Researcher: The target is a Flavobacteriales protein containing an EF-Tu/EF1A C-terminal domain: MSTSSEIFAQIAFLSTKNGGRSVPFGQGFSPKLVFDSSPCEYFTIFNLSDSDTLFPGDQIKLQLQIKGNPGIHLHKGASFILLEGQRTIGSGTIMDILSEQ

The starting nanobody, numbered sequentially along its chain, is: QVQLQESGGGLVQAGGSLRLSCAASGSDVSLMPMGWYRQAPGKEREFVAGIRTDGETYYADSVKGRFTISRDNDTVYLQMNSLKPEDTAVYYCAAFLLRTEGPRPIDSYWGQGTQVTVSS

The predicted pose of the binder on its target:
């Protein structure tokens, strides 16, 4: 199993009023990912360019990289949350696994 | 396609006010989140204010309480009060289309910018 995986996921970002981020996010956005099936946190890299902006409350399908080796937790249909520090900022579901390295 | 044109920039003394406008044209622009960004010489472009289609607004900490973003159909405004020399920058209007298909998750549209200069 590789040290990183590329996935395509459906993500719903929490609105600010529901406890999400208070500002938009763009390039360099690197939340932690936690699968519903495991307490382990994984670093992520979102595929965003320097001209892209996402707002709290947005729902989007996008590609992201998960660093590390989640093992059996990494599969189509797996659910996860996104964290920034202790704050849950969104949730999502894996739609496809594009590569594992 | 979406086209954006900013206006309302200019020279103003510190403590003054300016109102920027962004006229948007194109298919379904009223369905896209929009925002204002700025770039001072030698600095990276930074977020200033944003507005979602449901009217929810967001502000950078440096402008909160002084700037107000608003939207009237396909025109977005930035009311800038209590201006400071550090607000000097080129201000850009932007709109973001969230994609469900294709190679990129977001199509981003930008205007050409309008200069705001705040003298001390």
């Amino acid at each position: 199993m590789s040290t990183s995986s590329e996935i395509f996921a459906q993500i719903a970002f929490l609105s600010t009023k529901n406890g999400g981020r208070s500002v938009p996010f763009g390039q360099g956005f690197s939340p932690k990912l936690v699968f519903d099936s495991s307490p382990c946190e994984y670093f992520t890299i979102f595929n965003l360019s320097d001209s892209d902006t996402l707002f709290p409350g947005d729902q989007i399908k996008l590609q992201l990289q998960i660093k590390g080796n989640p093992g059996i937790h990494l599969h189509k249909g797996a659910s996860f949350i996104l964290l920034e520090g202790q704050r849950t900022i969104g949730s999502g579901t894996i739609m496809d696994i594009l590569s594992e390295q | 396609q979406v086209q954006l044109q900013e206006s309302g920039g200019g020279l103003v003394q510190a403590g003054g006010s300016l109102r920027l406008s962004c006229a948007a044209s194109g298919s379904d622009v009223s369905l896209m989140p929009m925002g204002w960004y700025r770039q001072a010489p030698g600095k990276e472009r930074e977020f200033v204010a944003g507005i979602r289609t449901d009217g929810e607004t967001y502000y950078a900490d440096s402008v909160k309480g002084r700037f107000t973003i608003s939207r009237d159909n396909d025109t977005v405004y930035l009311q800038m009060n209590s201006l400071k020399p550090e607000d000097t920058a080129v201000y850009y209007c932007a709109a973001f289309l969230l994609r469900t298909e294709g190679p990129r998750p977001i199509d981003s549209y930008w205007g050409q910018g309008t200069q705001v200069t705040v003298s001390s």

Where is the site?

Modeller: It spans the target's loop residues Ser15 to Lys17, Ser22 to Pro24 and most of Asn47 to Pro56, plus strand residues Gly57 to Ile60 and Leu62. All structures here, and every rise or fall in binding, come from computation and lack experimental confirmation. The starting design, our first reference, has no reliable placement on the target.

Researcher: Round one is Arg52Ile, in the binder's CDR2. What happens?

Modeller: Predicted binding is about the same. A long cation becomes a branched hydrocarbon, but neither version docks convincingly, so the reference stays.

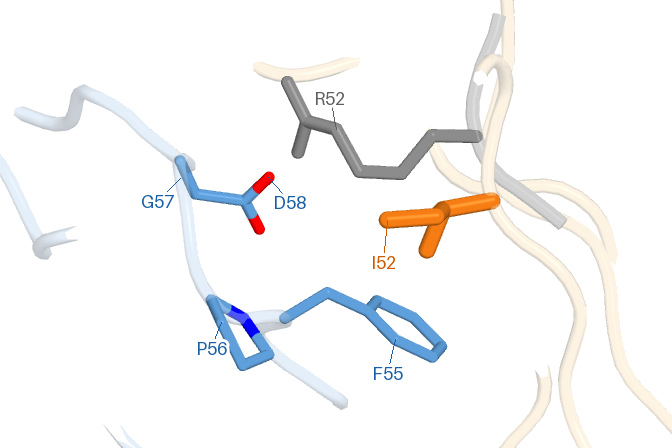
Arg52Ile near target Phe55 to Asp58, with the old side chain gray, the new one orange and target residues blue. In every panel, a dashed line is a polar contact in that particular model; the discussion ignores those that don't recur across predictions.

Researcher: And Arg99Lys, in CDR3?

Modeller: It is predicted to bind about as well. The swap keeps the positive charge, and the placement remains uncertain.

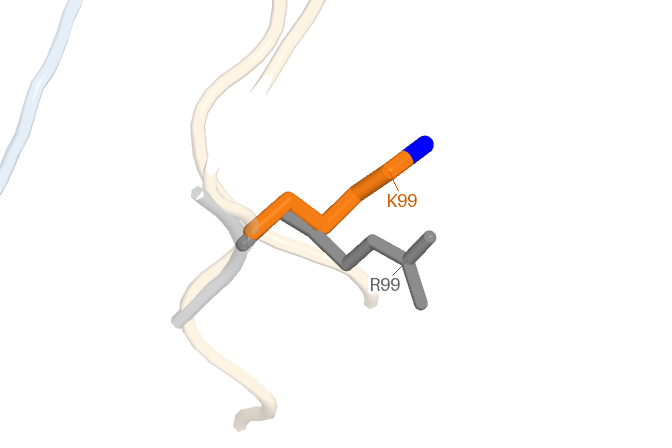
Arg99Lys, with no target residue close enough to draw.

Researcher: What about Ile51Thr, Glu56His, Tyr58Trp and Tyr59Phe together?

Modeller: That is expected to be a weaker binder. CDR2 loses an acid and gains a larger ring, but without a dependable pose no single swap can be blamed.

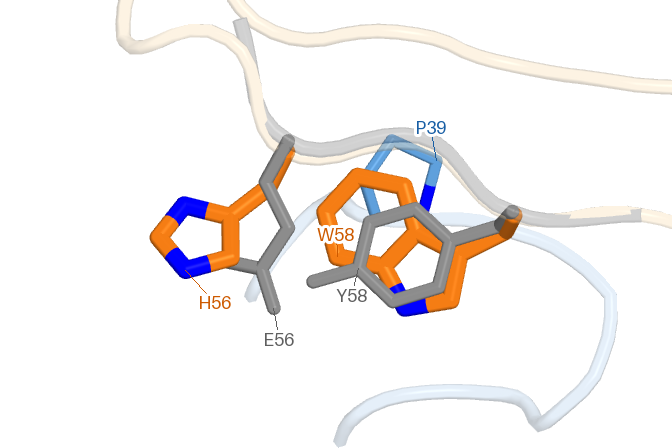
Tyr58Trp and Glu56His with target Pro39, the old binder overlaid on the new pose.

Researcher: Glu56Asp alone?

Modeller: Predicted binding is essentially unchanged. The acid is one carbon shorter, and the docking is still unsettled.

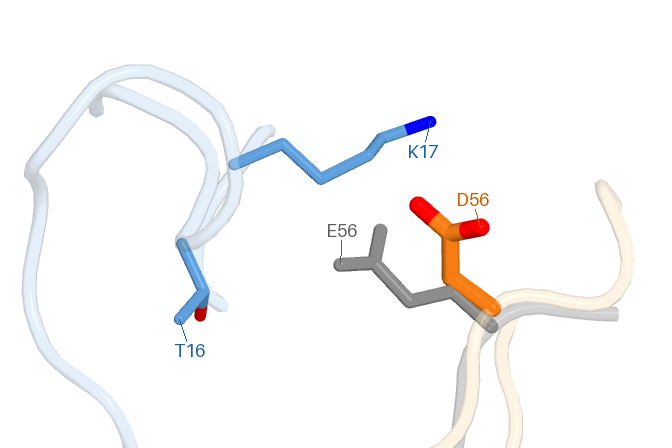
Glu56Asp near target Thr16 and Lys17.

Researcher: Next come Arg52Lys and Tyr58Arg, with Pro105Ser and Ile106Leu in CDR3.

Modeller: The combination is predicted to bind worse. It replaces an aromatic ring with a charge and removes a rigid proline, though no trustworthy contacts show what matters.

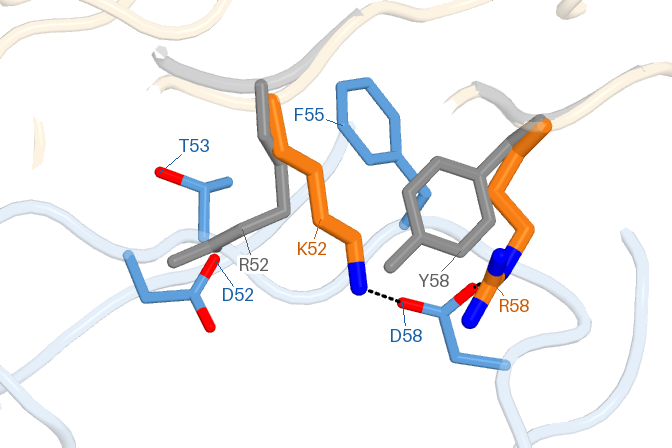
Tyr58Arg and Arg52Lys with target Asp52, Thr53, Phe55 and Asp58, the old binder overlaid on the new pose.

Researcher: How does Pro105Lys fare?

Modeller: Predicted binding is weaker. Proline restricts the backbone, so lysine may loosen CDR3, but the pose is too uncertain to tell.

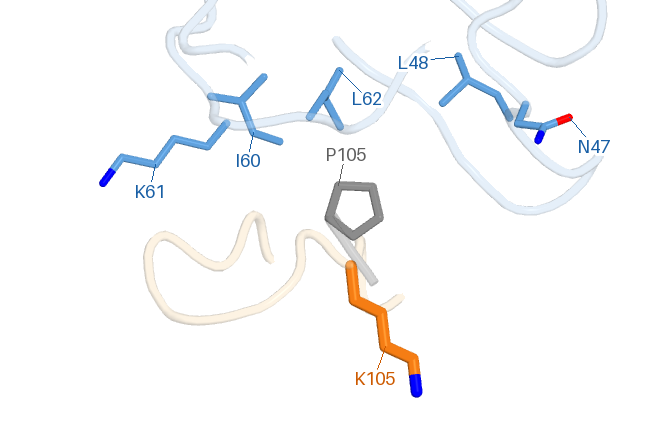
Pro105Lys near target Asn47, Leu48 and Ile60 to Leu62.

Researcher: Leu98Thr, also in CDR3?

Modeller: This is expected to be a weaker binder. Threonine offers less hydrophobic surface, a possible cost that the unsettled docking cannot confirm.

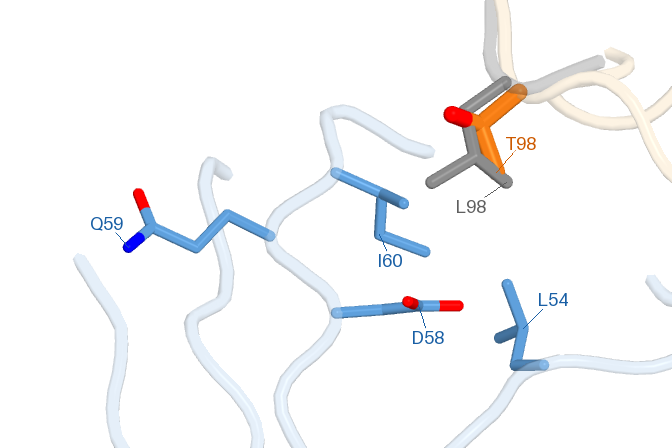
Leu98Thr near target Leu54 and Asp58 to Ile60.

Researcher: What does Glu56His do by itself?

Modeller: It is predicted to bind worse, again without a firm placement. Since aspartate is tolerated here, the lost negative charge may matter.

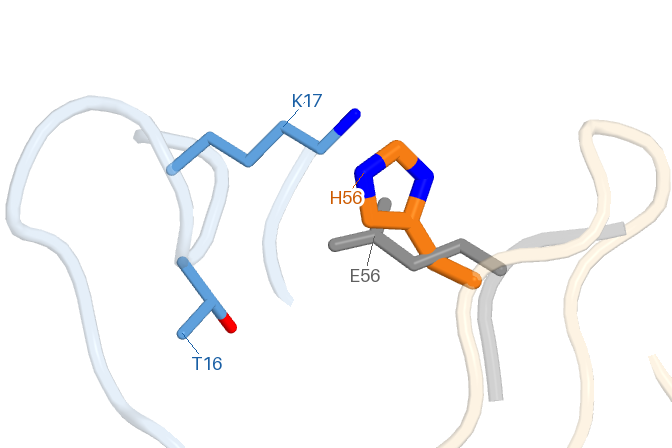
Glu56His near target Thr16 and Lys17.

Researcher: And Pro33Phe, in CDR1?

Modeller: Predicted binding is weaker. A large aromatic replaces a compact ring, and there are no reliable contacts to explain the drop.

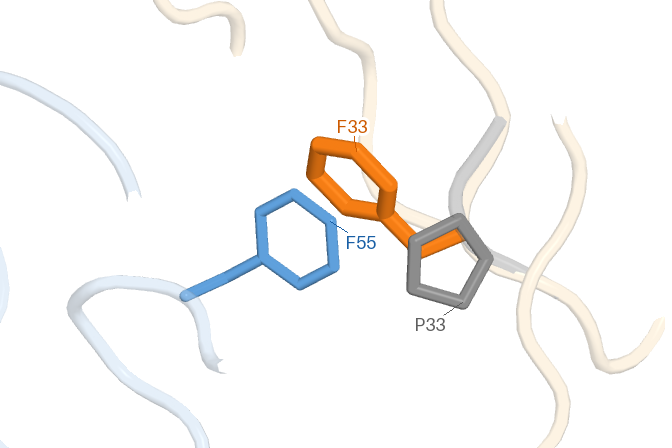
Pro33Phe near target Phe55.

Researcher: Now Arg52Tyr in CDR2, with Thr100Glu, Pro105Arg and Ser108Asp in CDR3.

Modeller: The variant is predicted to bind worse. Charges shift in both loops, the docking stays ambiguous, and the effects cannot be separated.

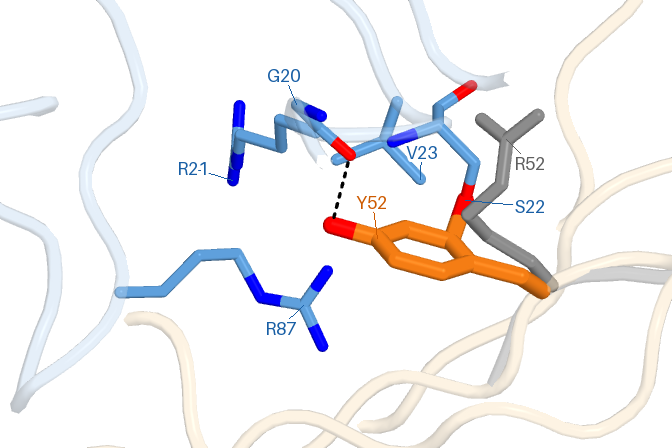
Arg52Tyr with target Gly20 to Val23 and Arg87, the old binder overlaid on the new pose.

Researcher: What about Glu56Ile?

Modeller: It is expected to be a weaker binder. The pose is uncertain, but like histidine, isoleucine removes the acid, which suggests this position prefers a carboxylate.

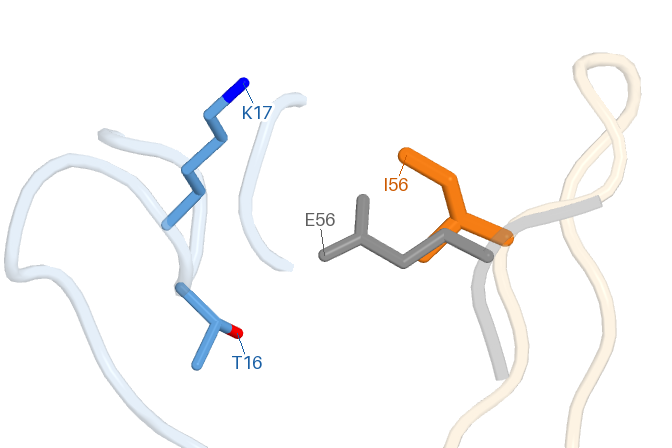
Glu56Ile near target Thr16 and Lys17.

Researcher: And Pro105Ile?

Modeller: Predicted binding is weaker, with no settled placement. Charged and hydrophobic replacements both fall short, so proline's shape may be what counts. The starting design is still the reference.

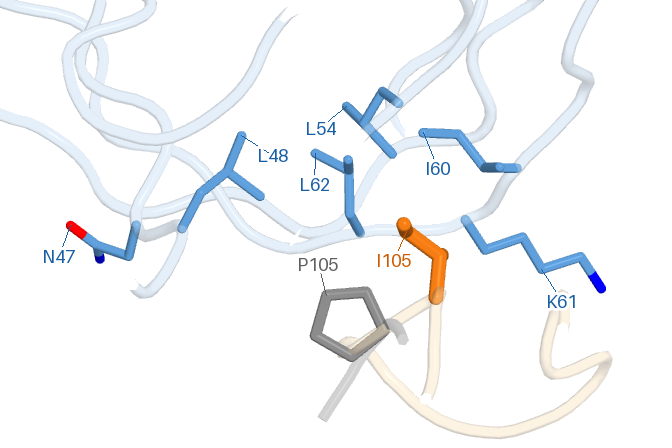
Pro105Ile near target Asn47, Leu48, Leu54 and Ile60 to Leu62.

Researcher: What does Pro33Glu give?

Modeller: It is predicted to bind better and becomes the reference. A credible pose now emerges, with Glu33 lying against the target's Phe55. Its carboxylate is also near the target's Asp58, which should be repulsive, so the contacts only partly explain the gain.

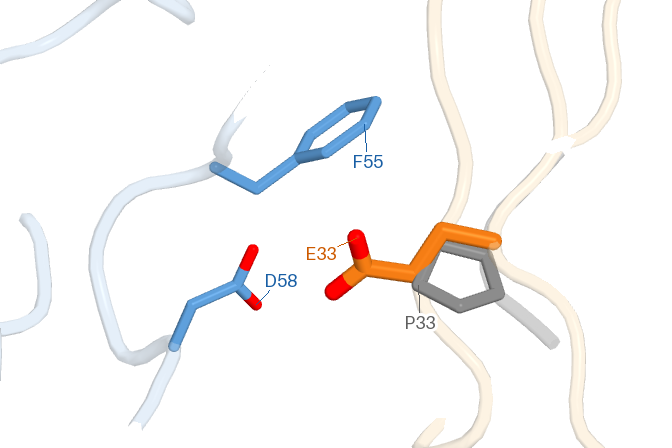
Pro33Glu near target Phe55 and Asp58.

Researcher: On that background, Arg52Leu?

Modeller: Predicted binding is weaker. Arg52 rests against the target's Phe55 and Gly57, hydrogen-bonds to the Gly57 backbone and forms a salt bridge with Asp58. Leucine keeps only the Phe55 contact, though the binder's framework Phe47 now touches that ring too. The lost polar bonds probably explain the drop; the harmless isoleucine swap comes from a design with no settled pose to disrupt.

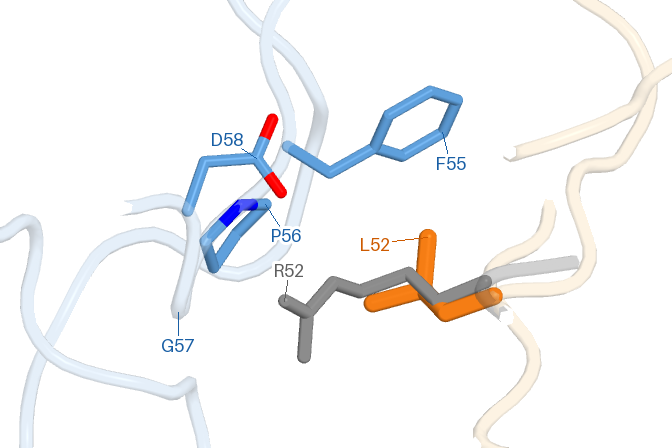
Arg52Leu near target Phe55 to Asp58.

Researcher: How about Glu33Asp, Tyr58Asp, Pro103Thr and Pro105Tyr together?

Modeller: That is expected to be a far weaker binder, and the pose is no longer dependable. In the reference, Glu33 touches the target's Phe55, Tyr58 covers Phe55 and Pro56, Pro105 meets Ile60 and Leu62, and Pro103 has no steady partner. An acid at 58 seems ill suited to that nonpolar patch, but any of the swaps could contribute.

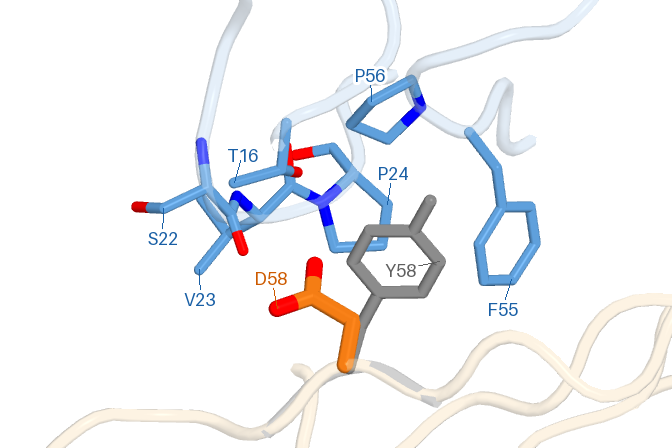
Tyr58Asp with target Thr16, Ser22 to Pro24, Phe55 and Pro56, the variant overlaid on the earlier design's pose.

Researcher: And Tyr58Leu?

Modeller: Predicted binding is stronger, so this joins Glu33 in the reference. Leucine keeps tyrosine's packing against the target's Phe55 and Pro56 but gives up its hydrogen bond to the Pro56 backbone. The binder's Arg52 now bonds to that backbone instead. A smaller hydrophobic side chain may fill the patch while letting the arginine settle closer.

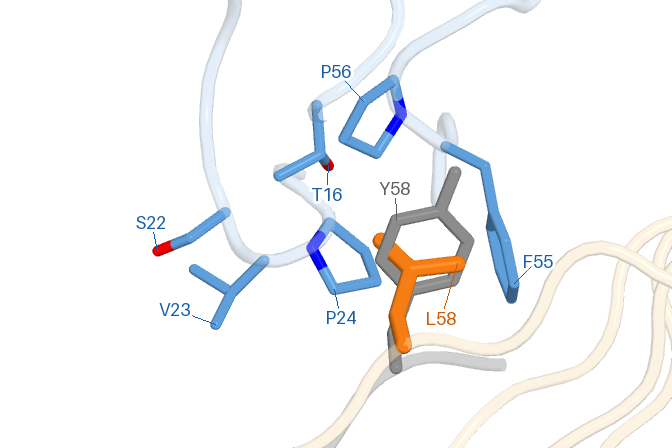
Tyr58Leu near target Thr16, Ser22 to Pro24, Phe55 and Pro56.

Researcher: Next are Glu33Asn, Ile51Leu, Thr53Leu and Ile106Thr.

Modeller: This design is predicted to bind far better, and all four swaps pass into the reference. Asn33 still touches the target's Phe55, and its neutral amide hydrogen-bonds to Asp58, where glutamate sets like charges side by side. Thr106 trades isoleucine's packing on the target's Asp52, Leu54 and Ile60 for a hydrogen bond to Asp52. Position 51 only grazes Phe55, and 53 has no steady partner, before or after.

Elsewhere, the binder's Glu56 gains contact with Lys17 and Leu98 with Ile60, while Arg104 exchanges its salt bridge to Asp52 for a hydrogen bond to Ser51. Pro105 stops packing against Ile60, and Ser108 against Ser51. The new bonds to the two aspartates are plausible causes, but this round isolates neither.

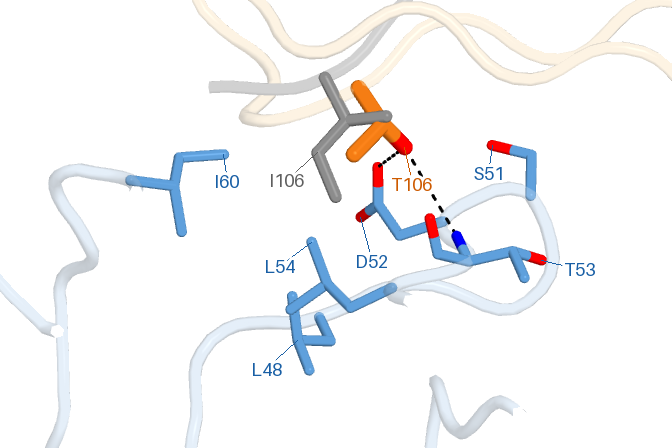
Ile106Thr near target Leu48, Ser51 to Leu54 and Ile60.

Researcher: What about Thr106Ser?

Modeller: It is expected to be a far weaker binder. Serine keeps the hydroxyl, but bonds to the backbone of the target's Thr53 instead of to Asp52. The binder's Arg104 regains its salt bridge with Asp52, and Pro105 picks up Leu48 and Leu54, without making up the loss. Threonine's methyl may hold the hydroxyl, and the loop, in a better orientation.

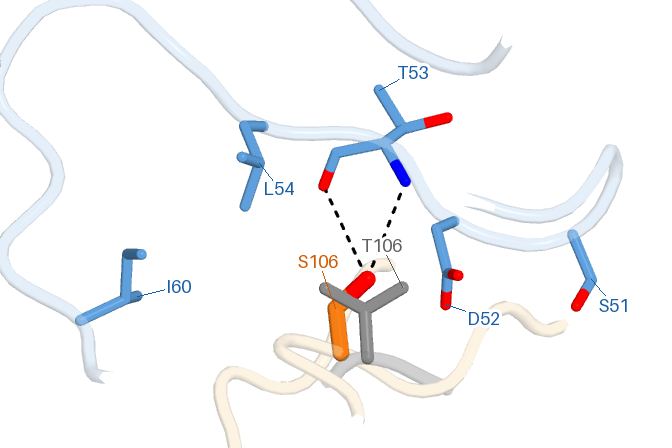
Thr106Ser near target Ser51 to Leu54 and Ile60.

Researcher: Which design is best overall?

Modeller: The one from round seventeen, with Pro33Asn, Ile51Leu, Thr53Leu, Tyr58Leu and Ile106Thr relative to the start. Its predicted binding is far stronger than the starting design's, and its modelled interface is confident: QVQLQESGGGLVQAGGSLRLSCAASGSDVSLMNMGWYRQAPGKEREFVAGLRLDGETLYADSVKGRFTISRDNDTVYLQMNSLKPEDTAVYYCAAFLLRTEGPRPTDSYWGQGTQVTVSS

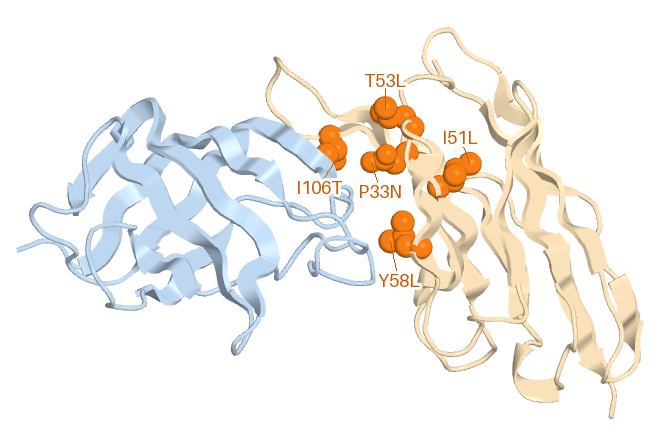
The final complex, with the target pale blue, the binder pale orange and side chains that differ from the start as orange spheres.

Researcher: So what does this target want from a binder?

Modeller: The predictions favor nonpolar cover around the target's Phe55, with polar partners for its nearby aspartates. The binder's Asn33, Arg52, Leu58 and Phe96 surround that ring, while Leu58 and Phe47 reach Val23 and Pro24. Position 52 suits arginine, which pairs with Asp58 and bonds to the Pro56 and Gly57 backbone. Position 33 suits a small neutral hydrogen-bond donor, 58 a medium hydrophobe, and 56 an acid beside Lys17.

In CDR3, they favor leucine at 98 against the target's Asp58 and Ile60, proline at 105 against Asp52 and Leu62, and threonine at 106 bonded to Asp52, with Arg104 and Ser108 holding Ser51. They argue against serine at 106 and leucine at 52 and, on less certain structural grounds, against phenylalanine at 33, threonine at 98, removing the acid at 56 or replacing Pro105.